The target is a predicted acyl carrier protein from Actinomycetes, or possibly one domain of it.

Target sequence: MKHTLAVKRFVLEEFLPDVAPEELASDYDLVAGGVIDSLGLLKTMAWLEDRFELRADRIEPDPEIFRSVDAISRFIEQCEQAERAEPREQAEQGEQNEWSERREQAGRSGRNSG

Starting minibinder sequence: SSEEDIFEFIFLATWLPYLIYKKMLRKIEAAAASGGDSEAVKKAKKKLEEAFKEMKKKLKELEKELIEKEKEEAA

Computed backbone of the complex, before any changes:
């Protein structure tokens, strides 16, 4: 996974500073292991928003997101894919796409005037 | 599974106030960008930060109490 190393480093630096990277399995249950608590959730959310430009208000609350390094990494990738794949609200793009094509054809000779 | 229920409660009790805090902060910063009174903006930001800090403290205390109570009953 693309973000696993960055996520593991964050978890180790914030919550397990005395643990070597090879000692933390990427599927280790951070919640059951007591690594992430309520303040840890807030720190992790803030880090995700700042580092990966995620919008917390656009994310459905799901406690499984923070279960492990793998889960967090998978979540980041899902958010990045969702931006690329266009949400269901953007499914109406087809209608907008048609008017964009008409605008483009009409605007080729009048480019930049307005 | 009672540990799962405690975590889910703590997660939701943490997530929603965080979202509200972020939304209010964005509104205050938008007012500043629109030429709002800079002293009023600073005061509103300070009050919001203090309220969120107090809420975080209470969440941490509640989490400790729930976890310790769970350990005592399991023993």
């Amino acid at each position: 996974m693309k973000h696993t190393l960055a996520v593991k480093r964050f978890v180790l630096e914030e919550f397990l500073p005395d643990v070597a990277p090879e000692e933390l399995a990427s599927d280790y249950d951070l919640v059951a292991g007591g690594v992430i608590d309520s303040l840890g959730l807030l720190k992790t959310m803030a880090w995700l928003e700042d580092r990966f430009e995620l919008r917390a208000d656009r994310i459905e609350p799901d406690p499984e997101i923070f279960r492990s390094v793998d889960a967090i990494s998978r979540f980041i990738e899902q958010c990045e894919q969702a931006e690329r794949a266009e949400p269901r609200e953007q499914a109406e793009q087809g209608e907008q796409n048609e008017w964009s094509e008409r605008r483009e054809q009409a605007g080729r000779s009048g480019r930049n005037s307005g | 599974s009672s540990e799962e229920d405690i975590f889910e409660f703590i997660f939701l009790a943490t997530w929603l106030p965080y979202l509200i805090y972020k939304k209010m902060l964005r509104k205050i910063e938008a007012a500043a960008a629109s030429g709002g009174d800079s002293e009023a903006v600073k005061k509103a930001k300070k009050k919001l930060e203090e309220a969120f800090k107090e809420m975080k403290k209470k969440l941490k205390e509640l989490e400790k109490e729930l976890i310790e109570k769970e350990k005592e009953e399991a023993a």

All structures here are computer models, and every effect on binding is predicted from them rather than measured.

Design 1 makes the replacement L19->V in the binder's first helix and is expected to be a stronger binder. The starting sequence has no reliable placement on the target, whereas V19 now rests against target A56 and D57. A shorter side chain may let the helix approach more closely. This design becomes the incumbent.

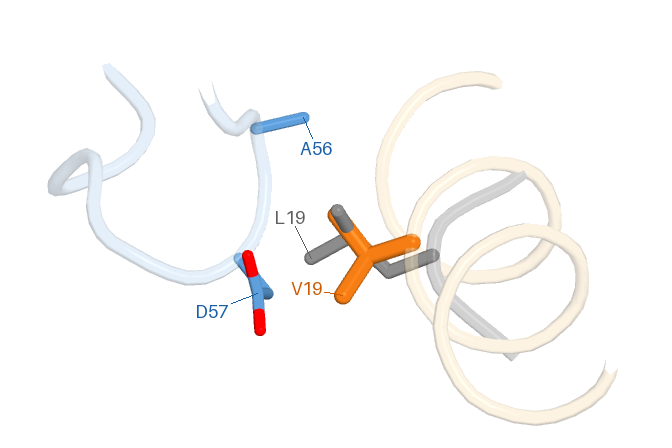
L19->V beside target A56 and D57, with the old side chain gray, the new one orange and target residues blue. In every panel, a dashed line is a polar contact in that particular model; the description keeps to bonds found in a majority of the models.

With L12->F + I67->K, design 2 improves the modelled interface. Binder L12 only grazed target P61, but F12 lies against both P61 and P63, and proline rings make good partners for an aromatic face. K67, in the second helix, gains marginal contact with the target's acidic loop residue D37. Either replacement could contribute, and both are carried forward.

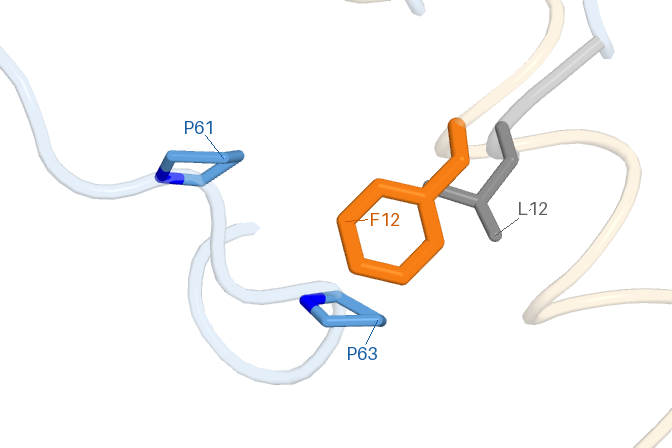
L12->F with target P61 and P63.

Design 3, T14->A + K23->R + K60->R, leaves predicted binding essentially unchanged. Binder A14 loses most of threonine's contact with target L41 and L42, R23 turns a contact with target D57 into a salt bridge, and R60 meets target L39 as lysine did. Elsewhere, binder F7 gains target I36 and F66, while binder K22 loses its salt bridge to target E49. Gains and losses may cancel, and the incumbent stays.

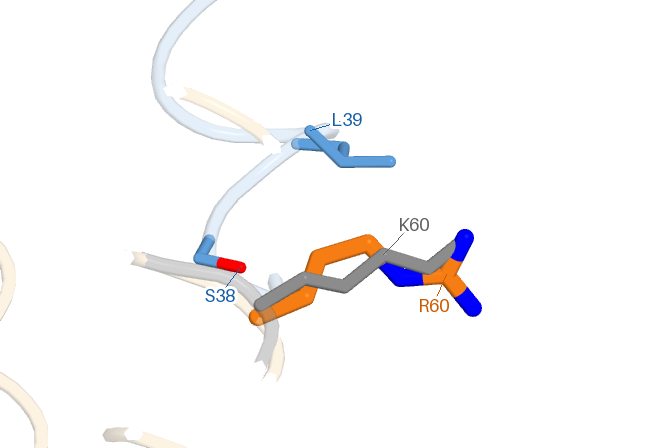
K60->R with target S38 and L39.

K56->F alone, in design 4, makes no appreciable difference to the modelled interface. The binder's lysine already lay against target L39 and L42, presumably through its hydrocarbon stem. Phenylalanine keeps both and adds target S38, but binder K60 loses L39. The replacement is not kept.

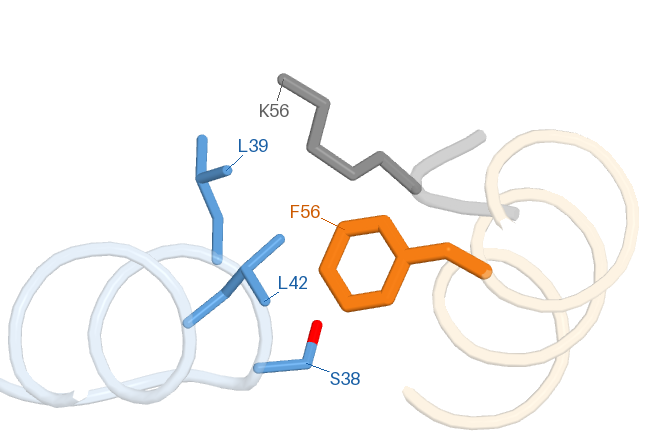
K56->F with target S38, L39 and L42.

Design 5 combines F12->L + K22->Q + K56->N and is expected to be a much weaker binder. It has no dependable docked position. The replacements remove the ring on target P61 and P63, the charge paired with target E49, and the long side chain over target L39 and L42. Their effects cannot be separated.

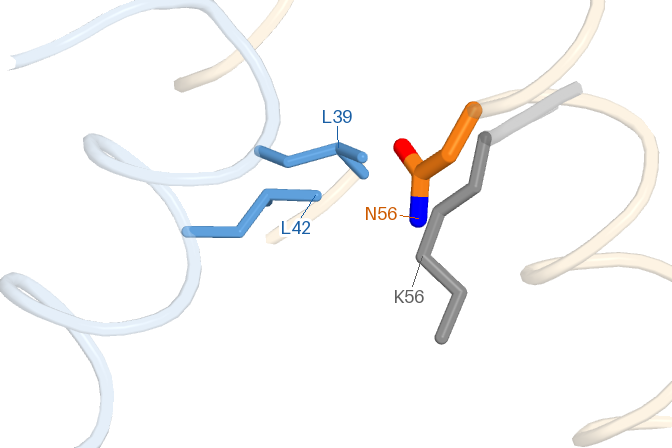
K56->N with target L39 and L42.

In design 6, Y18->V + K56->L, the modelled interface deteriorates sharply. The binder no longer docks reliably. Its Y18 had covered target L42, M45, E49 and A56, hydrogen bonding to E49 and the backbone of A46. Valine has neither that reach nor a hydroxyl, a plausible cause, although L56 may share the responsibility.

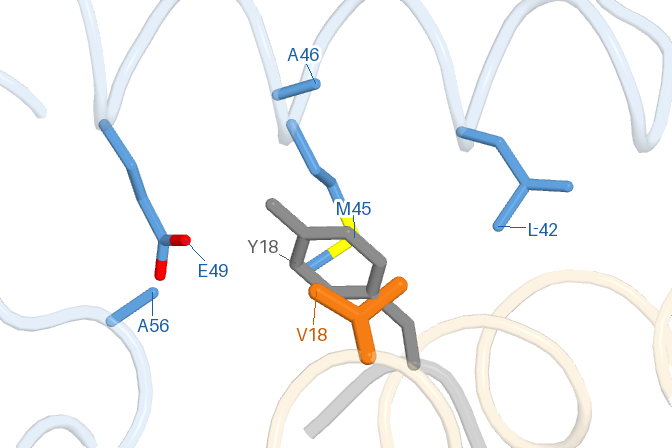
Y18->V with target L42, M45, A46, E49 and A56.

Much weaker binding is predicted for design 7, F7->L + F11->V. In the incumbent, binder F7 contacts target V31 and P63, while F11 sits among target L41, M45, P61, D62, P63 and F66. Shrinking both side chains probably leaves this largely nonpolar surface underfilled, and no trustworthy complex emerges.

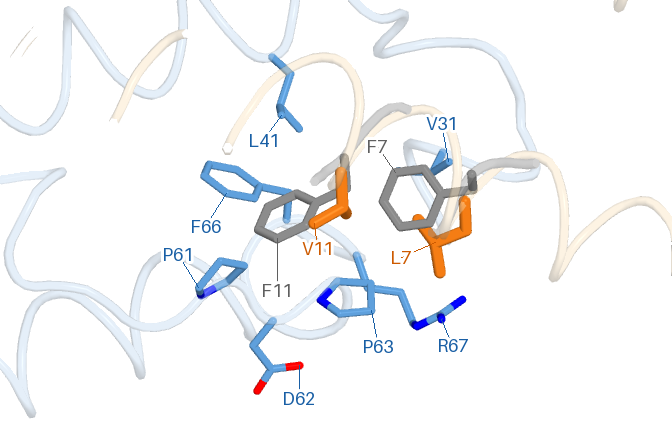
F11->V and F7->L with target V31, L41, P61, D62, P63, F66 and R67.

Design 8 carries E4->R + F7->K + E63->G, and its modelled interface deteriorates severely. Its placement is uncertain. Binder E4 and E63 both lay near acidic target residues, but E4 also formed a salt bridge with target R67, and E63 hydrogen bonded to target S38. Losing those bonds, or putting a charge where F7 met target V31 and P63, may outweigh any relief from repulsion.

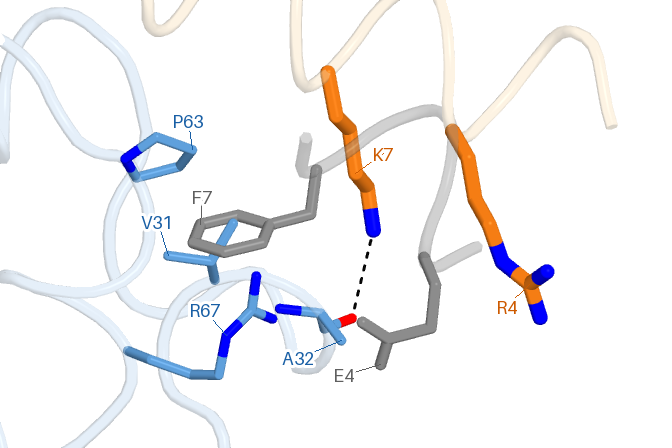
F7->K and E4->R with target V31, A32, P63 and R67.

F11->I + Y18->V + V19->A, design 9, is expected to be a far weaker binder. Both aromatic residues bordering target M45 are gone, the side chain on target A56 and D57 is trimmed, and the model finds no convincing arrangement. Nonpolar character alone seems insufficient without the original size and shape.

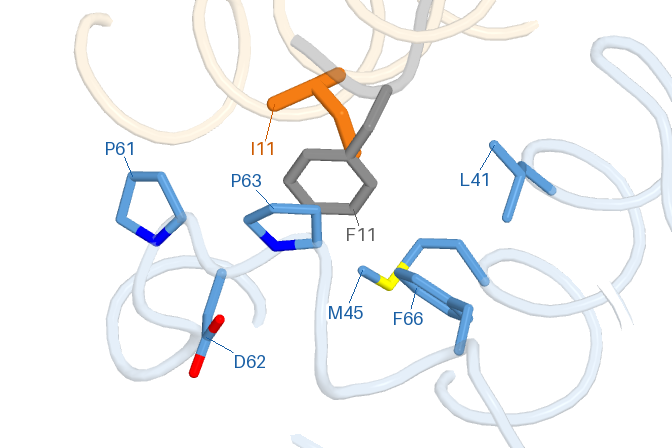
F11->I with target L41, M45, P61, D62, P63 and F66.

The single replacement F11->K in design 10 makes the modelled interface deteriorate drastically. This change suffices to abolish reliable docking. Lysine probably cannot match the ring's fit against target L41, M45 and F66, and its charge would be costly to bury there, even with target D62 nearby.

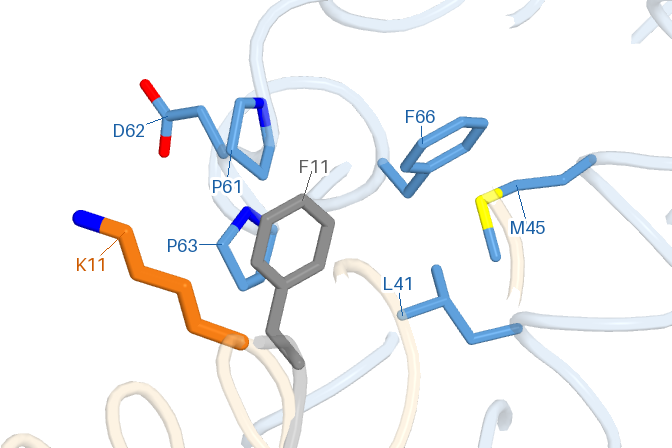
F11->K with target L41, M45, P61, D62, P63 and F66.

Design 11, A13->Q + W15->M + K56->F, is expected to be a much stronger binder. Binder M15 retains tryptophan's contacts with target M45 and P61 but gives up I59 and F66. F56 behaves as in design 4, and position 13 has no persistent target contact before or after. Elsewhere, binder L16 gains target P61 and K22 gains A56 and D57, while binder V19 loses A56 and K60 loses L39. Flexible methionine may let the helix settle better, but neither it nor Q13 is tested alone, and F56 could matter in their company. All three enter the new incumbent.

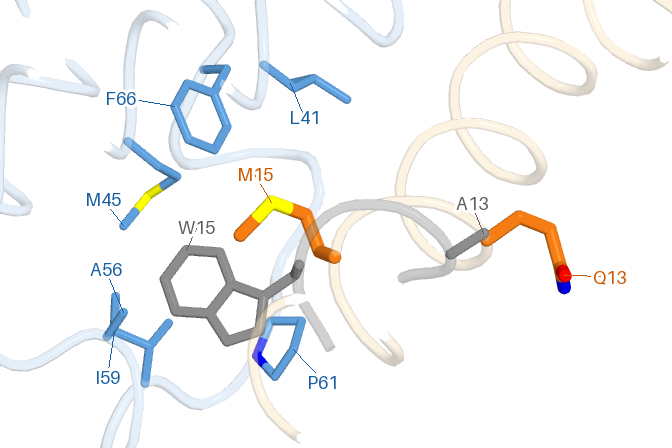
W15->M and A13->Q with target L41, M45, A56, I59, P61 and F66.

The modelled interface deteriorates greatly with F7->L + K23->R + F56->M in design 12. Binder L7 loses the ring's contacts with target V31, L41 and P63, M56 retains only target L42, and R23 adds a hydrogen bond to the backbone of target D57. The binder shifts, breaking its E4 salt bridge with target R67 and drawing F11 away from target P61 and D62. New contacts by binder T14 and M15 apparently do not make up for this.

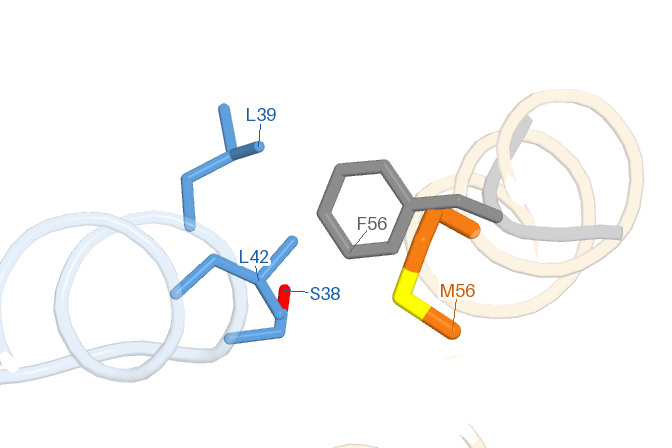
F56->M with target S38, L39 and L42.

For design 13, E4->L + T14->A, the prediction is a far weaker binder. Binder L4 merely brushes target V31 and R67 and cannot form the salt bridge, while A14 loses target L41 and L42. T14->A was tolerated in design 3, which casts suspicion on position 4, though the surrounding sequence differed.

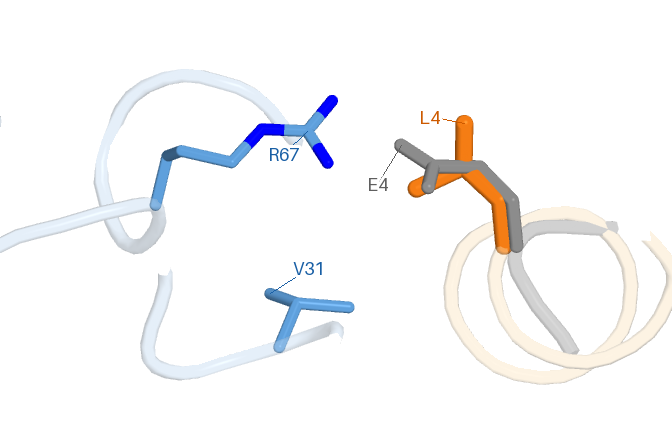
E4->L with target V31 and R67.

Design 14 changes only Y18->K, and the modelled interface deteriorates profoundly. Lysine could in principle pair with target E49, yet the binder loses any well-defined placement. The tyrosine probably serves through its ring on target L42 and M45 together with its hydrogen bond to E49, a combination that charge cannot replace.

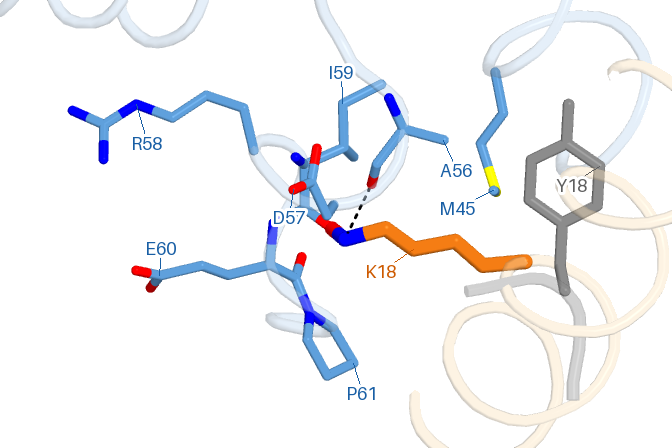
Y18->K with target M45, A56, D57, R58, I59, E60 and P61.

With F56->Q + L59->I + K67->R, design 15 is expected to bind much more weakly. Binder Q56 keeps target L42 but loses S38 and L39. I59 skims target S38 as leucine did, R67 loses the faint contact with target D37, and binder M15 leaves target P61. Reduced coverage at position 56 is a possible cause, shared with design 12, but is isolated in neither.

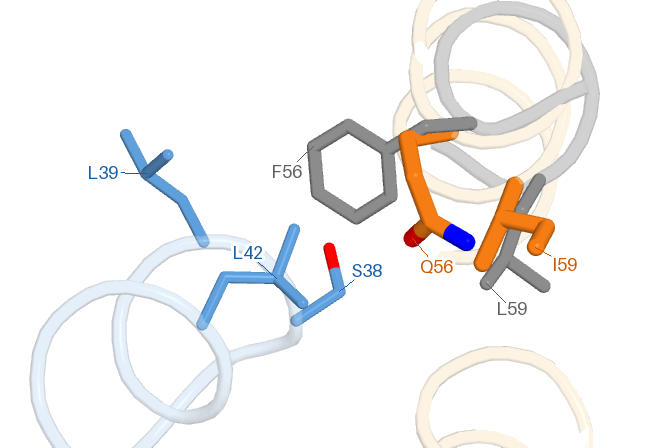
F56->Q and L59->I with target S38, L39 and L42.

Predicted binding holds steady in design 16, K23->R. The binder's arginine keeps the contact with target D57 and adds a hydrogen bond to its backbone. That bond brings no evident benefit, perhaps because water competes for it, and the incumbent remains.

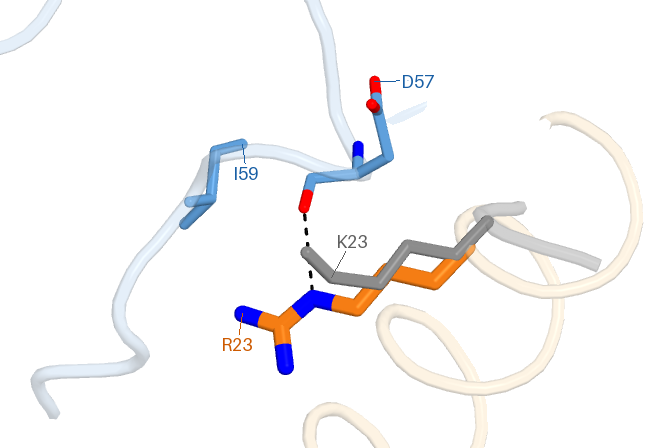
K23->R with target D57 and I59.

Design 17, K23->R + K43->E, leaves the modelled interface about as good as the incumbent's. Binder R23 again bonds to the backbone of target D57. Binder position 43 has no lasting contact with the target as either residue, which may explain why reversing its charge matters so little. Neither replacement is retained.

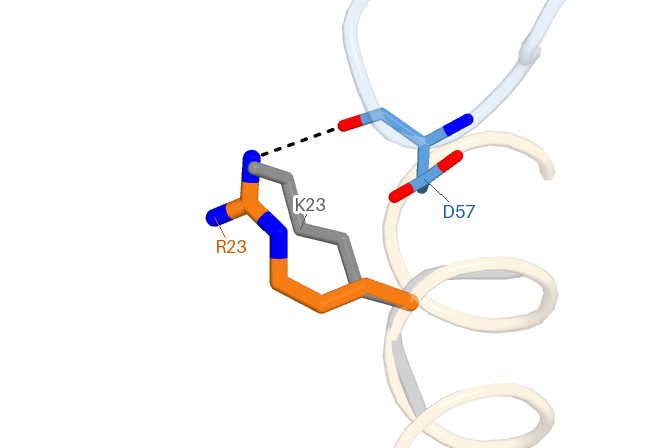
K23->R with target D57.

Design 18 pairs F11->V + K23->R and is expected to be a much weaker binder. Binder V11 still touches target L41, P63 and F66 but no longer reaches P61 or D62, and R23 behaves as in design 16. Since K23->R alone is neutral on this incumbent, the loss points to valine, which probably underfills the site even though binder M15 gains target F66 and binder L59 gains target S38.

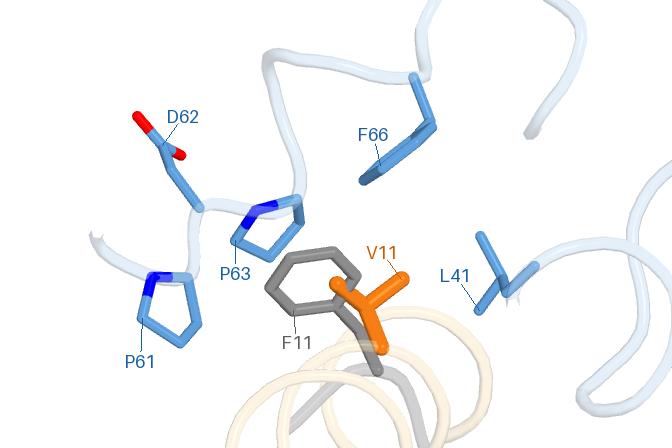
F11->V with target L41, P61, D62, P63 and F66.

The best overall is design 11, which carries L12->F + A13->Q + W15->M + L19->V + K56->F + I67->K. It docks with confidence and is expected to be a much stronger binder than the starting sequence.

Final sequence: SSEEDIFEFIFFQTMLPYVIYKKMLRKIEAAAASGGDSEAVKKAKKKLEEAFKEMFKKLKELEKELKEKEKEEAA

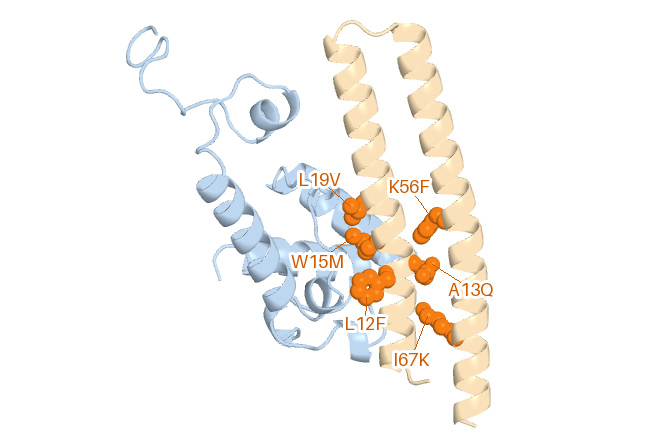
The final complex, with the target pale blue, the binder pale orange and side chains that differ from the start as orange spheres.

The predictions favor a binder whose first helix lays aromatic side chains along the target's nonpolar surface. The clearest needs are phenylalanine at binder position 11, against target L41, P61, P63 and F66, and tyrosine at 18, covering target L42 and M45 and bonding to E49. Compact valine is preferred to leucine at 19, near target D57. Binder F7 on target V31, F12 and M15 on target P61, and F56 on target L39 and L42 also appear suitable, though their support comes from combined replacements.

Around this core, the models favor keeping binder E4 paired with target R67, binder K22 and R26 paired with target E49 and D57, and binder E63 bonded to target S38, although none is tested alone. Binder position 23 accepts lysine or arginine, and 43 tolerates either charge. The changes to avoid are small or positively charged side chains at 11 and 18 and, less certainly, removing a glutamate that makes a useful bond merely because a like charge lies nearby.